The target is a bacterial transferase hexapeptide repeat protein.

Target sequence: MNTQQVDLSKYQNKLGLKNKMQRLLWRCACLFFFRPFFPGILMPWRRLVLRFFGAKMGKGAVVHASVRIWAPWNLEMGEFSCLAGDVDCYNVDKVVVGSHTTVSQKSYICTASHDVTHPRHPLVTAPVFIEDQAWIAADAFVGMGVRIGQGAVVGARAAVFRDVAPWTIVGGNPARFIKNRSLHD

Starting minibinder sequence: SEEERQSAQFMAAVMRTYAALRRGASAEEAMEMFERELERAEEEGKEYLARLFRAFLRQARREFN

The two are predicted to dock like this:
Amino acid sequence: MNTQQVDLSKYQNKLGLKNKMQRLLWRCACLFFFRPFFPGILMPWRRLVLRFFGAKMGKGAVVHASVRIWAPWNLEMGEFSCLAGDVDCYNVDKVVVGSHTTVSQKSYICTASHDVTHPRHPLVTAPVFIEDQAWIAADAFVGMGVRIGQGAVVGARAAVFRDVAPWTIVGGNPARFIKNRSLHD
Amino acid sequence: SEEERQSAQFMAAVMRTYAALRRGASAEEAMEMFERELERAEEEGKEYLARLFRAFLRQARREFN
């Protein structure tokens, strides 16, 4: 029983040197081009920079200046989608944000974790899909491998660890079904 | 200003190097591209630009260990 132990002295980051170089180049671009200086308020410029670094950016997609994106080449954003201020898009694996979907301020989309059943806690990743017409309210957490269904709503400060059915509203930590979503005529 | 022009040159090198990585270049080839850019900046007396390349190379070596 007392043979279990956690040993981090041998932890290894398995991301390759090419990925590290791509991320460093992206971080440099963020310092010089994403800042508000050169008219950094222009959304077409932000989309152009993101596309150059490999993001798929739909018409009218918005990324606020304070958003963190781990790797633009792992990001897809649909038409009229939005990542609001201080959103952390931790997209070590793929993140897809659907058309007309908003991820509100301070929310955290997390595509990575560590396997806690292994003594060295190796990195594990899984993609996150947020379908069209969804709304992730402020300061929510979306865990790796989660699919947020079309038209779903994740309540403020919710923590989502499982798929959310289309056209439903969930909330709390861990997030639970609250009700079906109905749009008013 | 001259610093703005040299910043633009640095960022052009960043973008060219990223494009090379997308086309199959290795991390080592990307480092070599920046080392050549540093050499050119030093030969041309562009000290601000040289400092940017030196800082990048120093950070890259640190992160690759």

None of these binders has been made or tested, so every structure and binding effect is a computed prediction.

The first variant carries the binder mutations Y18→F and S26→T, and is predicted to improve binding. In helix 1, F18 keeps the tyrosine's contacts with target Q22, L25, F52, F53 and W73, but gives up a hydrogen bond to the backbone of target F53. This largely aromatic pocket seems not to need the hydroxyl. Binder loop position 26 has no steady target contact before or after, though the two mutations' effects are not separated. This variant becomes the current lead.

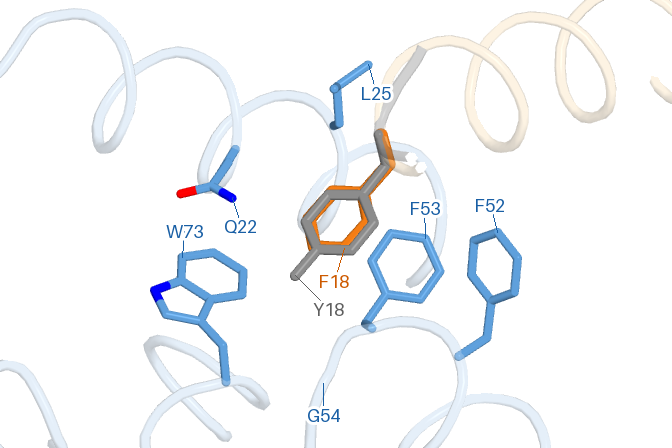
Y18→F among target Q22, L25, F52, F53 and W73, with the old side chain gray, the new one orange and target residues blue. Dashes in these pictures mark polar contacts in a single prediction; a bond that most other predictions lack is treated as absent in the text.

Combining F18→L with Q59→M brings a large predicted loss. In the current lead, F18 occupies the aromatic pocket and Q59, in helix 3, rests against target L24. The variant cannot be placed reliably on the target, so its contacts are unknown. Removing the ring is a plausible cause, and neither mutation is kept.

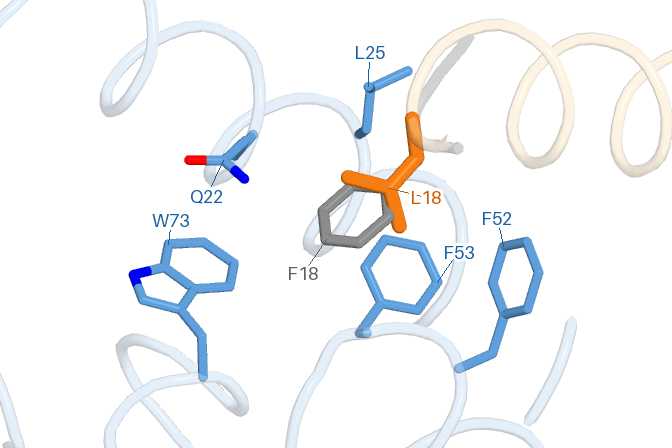
F18→L beside target Q22, L25, F52, F53 and W73.

With F18→Y and L21→A, the design is a much poorer predicted binder, and the current lead stands. Tyrosine restores the hydrogen bond to target F53. Binder L21, in helix 1, lies against target K18, M21 and Q22 and hydrogen-bonds to K18 through its backbone, whereas alanine only grazes K18. Binder M31 also loses target M21. New contacts elsewhere, including with target F37 and F38, apparently cannot make up for the leucine's packing.

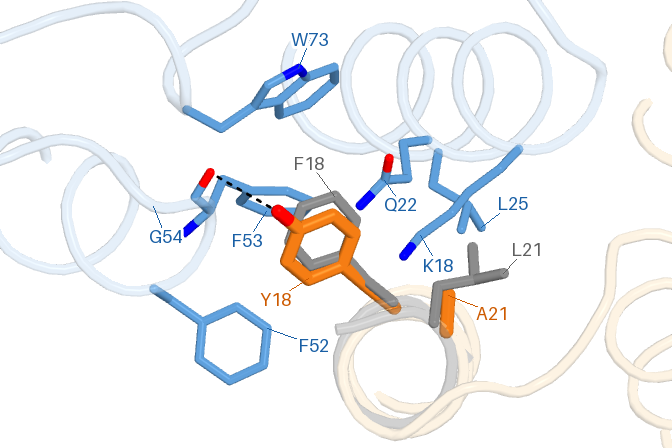
F18→Y and L21→A with target K18, Q22, L25, F52, F53 and W73.

The mutations M15→K, F18→G, F34→L and F56→M together are predicted to impair binding severely, and all are dropped. In the current lead, M15 and F18 cover the aromatic patch around target F52 and F53, F34 meets target L25, and F56 spans target M21, L24, L25 and C28. No trustworthy complex emerges for the variant. Removing three rings and putting a charge beside nonpolar residues probably dismantles the interface, but no single mutation can be blamed.

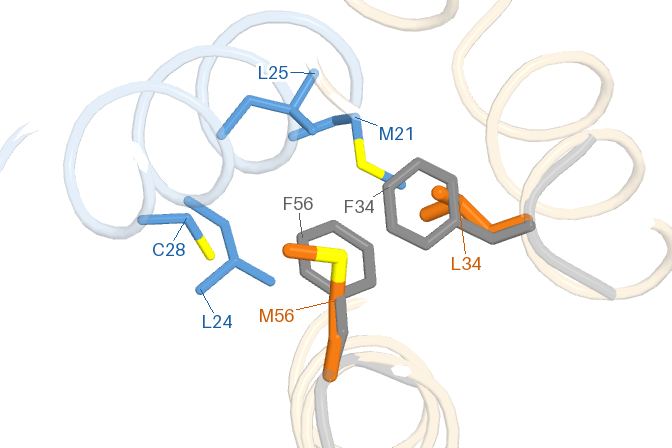
F56→M and F34→L, with the variant overlaid on the earlier design's pose, near target M21, L24, L25 and C28.

S7→A and M15→S, both in helix 1, give a large predicted loss and are discarded. Binder A7 loses the serine's contact with target F32. Methionine at binder position 15 reaches target F33, F52 and F53, while serine reaches only F52, and binder F18 loses its own contact with F52. A short polar side chain is likely a poor partner for this cluster of phenylalanines.

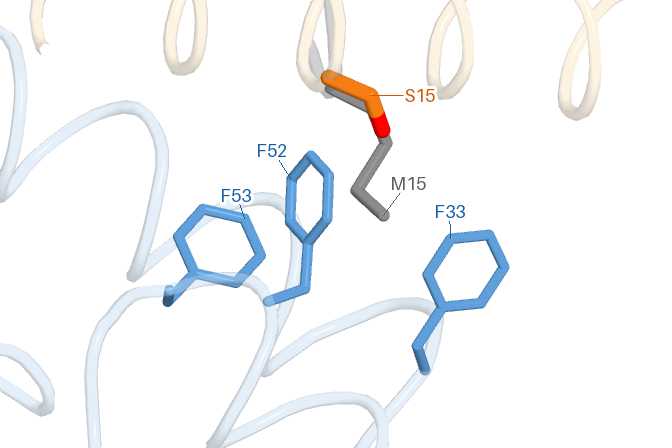
M15→S facing target F33, F52 and F53.

A variant pairing F18→L with R22→K is a far poorer predicted binder than the current lead, which stays. Binder L18 still meets target L25, F52 and F53, but no longer Q22 or W73. Binder K22 hydrogen-bonds to the backbone of target F52, where arginine makes only glancing contacts. Both variants with L18 fare badly, suggesting that the pocket needs a ring's breadth as well as hydrophobicity.

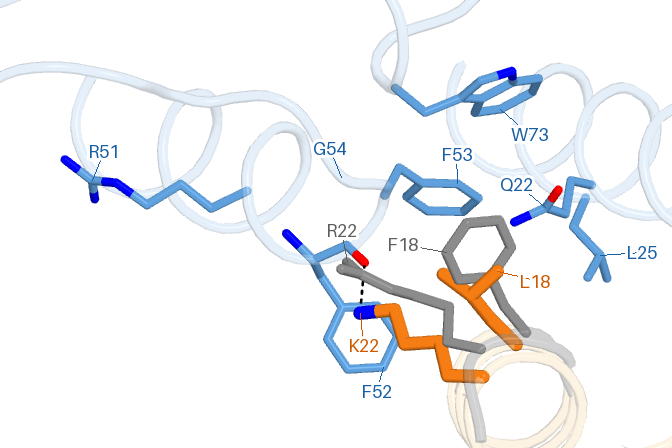
F18→L and R22→K near target Q22, L25, F52, F53 and W73.

Introducing M11→L, V14→I, L52→T and F56→L is predicted to impair binding, so none is retained. Binder L11 keeps target F33 but loses A29 and F32, and binder L56 keeps target L24 and C28 but loses M21 and L25. Binder I14 adds target C28, while binder T52 gives up a faint contact with target F32. The leucines' shorter reach at positions 11 and 56 may outweigh what isoleucine adds.

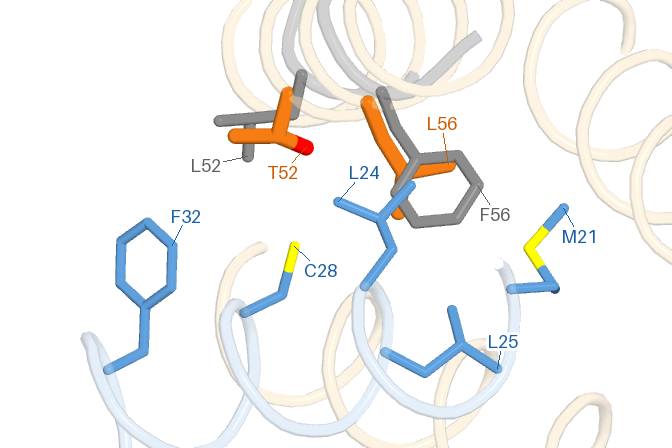
F56→L and L52→T with target M21, L24, L25, C28 and F32.

M15→I with E63→K yields a predicted loss and leaves the current lead in place. The branched isoleucine holds target F33 and F52 but misses F53. In helix 3, binder E63 forms a salt bridge with target R27 and a backbone hydrogen bond to target K20, while lysine makes no lasting contact. A positive charge probably sits poorly beside these basic residues, although either mutation could contribute.

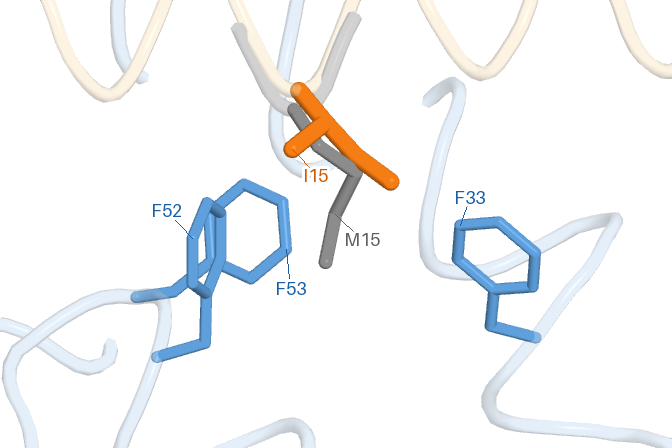
M15→I beside target F33, F52 and F53.

E3→R and S7→F, near the start of helix 1, produce a predicted gain, and both enter the current lead. Binder position 3 has no steady target contact in either form. Binder F7 meets target F32 as serine does, presumably offering it more nonpolar surface. Elsewhere, binder R22 gains a hydrogen bond to the backbone of target R51, the backbone of binder A25 bonds to target K18, and binder F10 loses target C28 and F32, so the benefit may not be purely local.

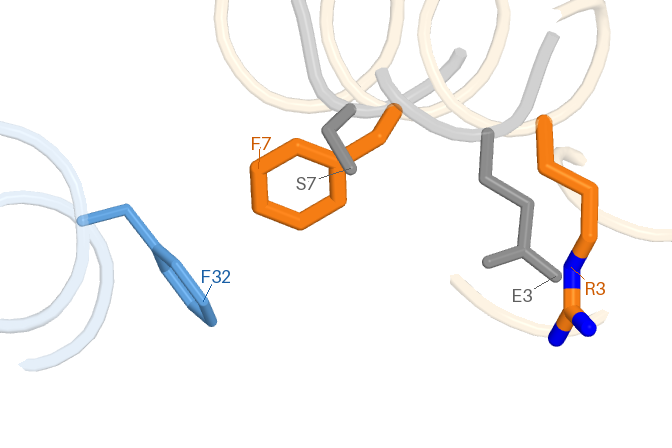
S7→F and E3→R, shown with target F32.

Adding A25→L in the binder's loop and E39→R in helix 2 makes a better predicted binder, which takes over as the current lead. Binder L25 only brushes target K18, without the alanine's backbone hydrogen bond, and binder R22 loses its bond to target R51. Neither residue at binder position 39 engages the target steadily. The contacts do not explain this gain.

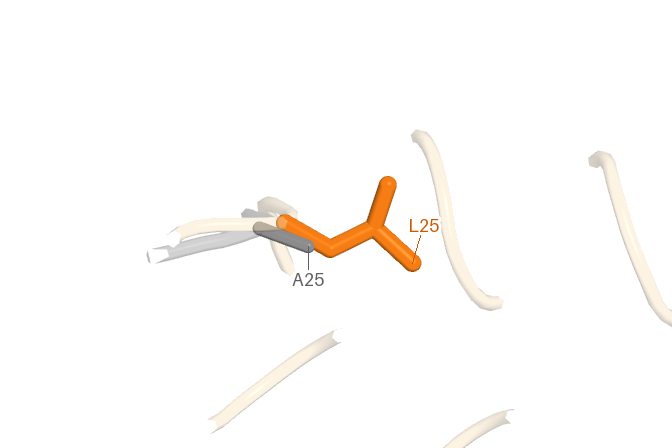
A25→L, with no target residue near enough to be drawn.

The pair M15→I and Q59→W is predicted to impair binding and is set aside. This time isoleucine keeps target F33, F52 and F53. Tryptophan extends from target L24 to R27, and binder E63 loses its salt bridge with R27 while gaining contact with L24. The bulky ring may displace that charge pair, though isoleucine, present in both this loss and an earlier one, may also fit less well than flexible methionine.

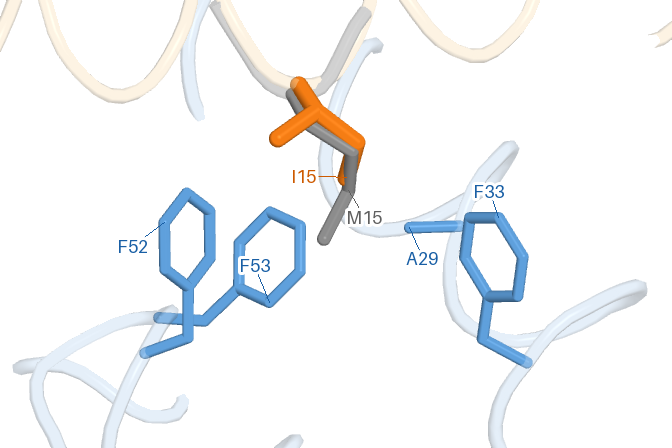
M15→I among target A29, F33, F52 and F53.

A30→G in helix 2 and F64→L in helix 3 leave predicted binding essentially unchanged, so the current lead remains. Both smaller residues draw back from target M21, although binder L64 keeps target L17. Binder F10 and M11 pick up target C28 as binder F56 loses it. At target K18, binder L25 gains a backbone hydrogen bond and binder L21 loses its packing. These shifts appear to cancel.

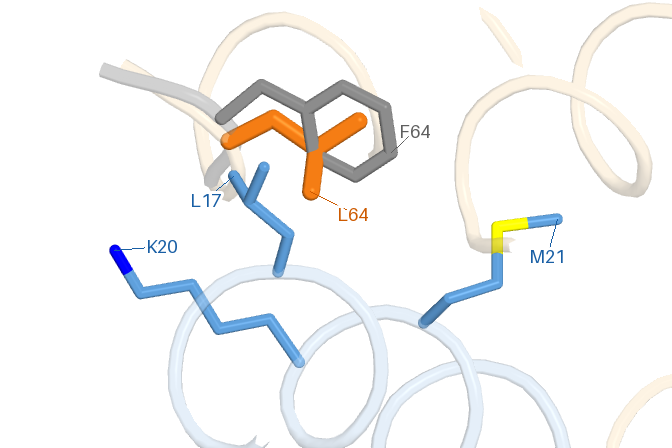
F64→L near target L17, K20 and M21.

When A30→G and F64→L come with F7→L and F34→M, the result is a predicted gain, and all four pass into the current lead. Binder L7 retains target F32. In helix 2, M34 gives up the phenylalanine's contact with target L25 and lightly touches target M21. Binder G30 and L64 behave as before, while binder F10, M11 and V14 all gain target C28. Since the first pair is neutral alone, F7→L, F34→M or both seem to tip the balance, perhaps by letting helix 1 settle closer to the target.

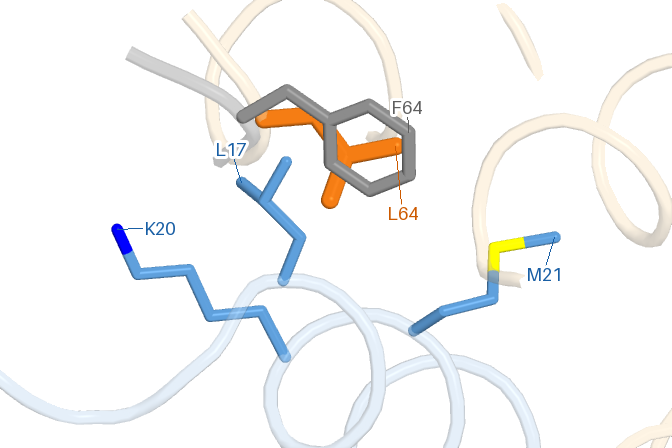
F64→L alongside target L17, K20 and M21.

A variant with F10→Y, F18→Y, R22→E and Q59→H shows a large predicted loss and is not adopted. Binder Y10 only skims target C28 and F32, binder M11 loses C28, and binder L25 loses its hydrogen bond to target K18. Binder Y18 bonds to the backbone of target F53, binder E22 bonds to target Q22, and histidine keeps target L24. The new hydrogen bonds seem a poor exchange for close nonpolar packing.

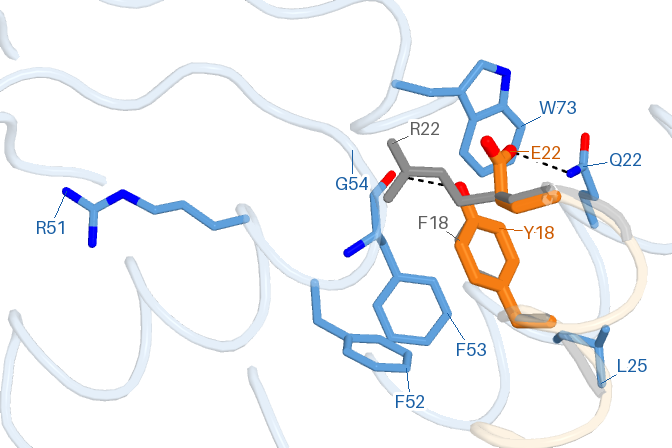
F18→Y and R22→E with target Q22, L25, R51, F52, F53 and W73.

T17→M together with F56→D is predicted to impair binding greatly, and the current lead is kept. Binder position 17 contacts target L25 with either side chain. Aspartate at binder position 56 loses target M21 and L25 and scarcely reaches L24 and C28. Replacing a broad ring with a small charged group on this hydrophobic surface is the likelier cause.

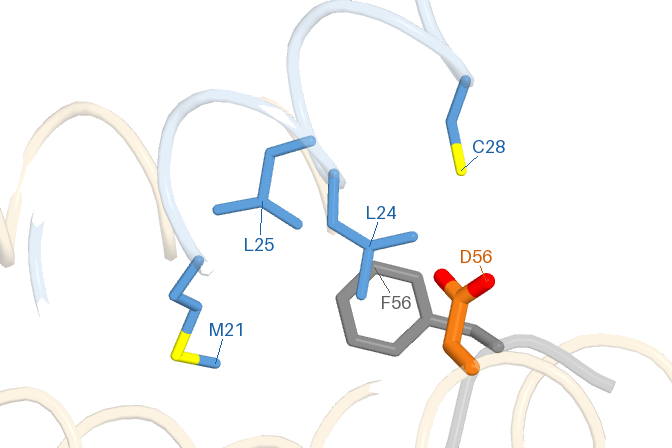
F56→D facing target M21, L24, L25 and C28.

The best design carries E3→R, S7→L, Y18→F, A25→L, S26→T, A30→G, F34→M, E39→R and F64→L, and is a far better predicted binder than the starting design.

Final sequence: SERERQLAQFMAAVMRTFAALRRGLTAEEGMEMMERELRRAEEEGKEYLARLFRAFLRQARRELN

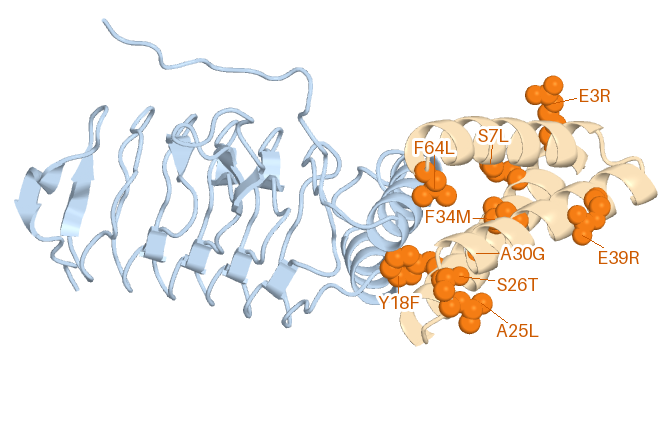
The final complex, with the target pale blue, the binder pale orange and side chains that differ from the start as orange spheres.

The predictions favor a binder that covers this target's helical, hydrophobic surface with long or broad nonpolar side chains. Helix 1 carries most of the interface: phenylalanine at position 18 for the pocket of target Q22, L25, F53 and W73, methionines at 11 and 15 for the target's phenylalanines, leucine at 21 for target M21 and Q22, and a hydrophobic residue at 7 for target F32. Binder F10 and V14 close around target C28. In helix 3, the favored residues are F56, spanning target M21, L24, L25 and C28, and E63, paired with target R27. Binder positions 30, 34 and 64 tolerate smaller residues.

Because the mutations come in groups, each preference is an inference. The predictions weigh against shrinking binder positions 18, 21 or 56, placing polar or charged residues at 15 or 56, disturbing the salt bridge at 63, and trading nonpolar packing for extra hydrogen bonds.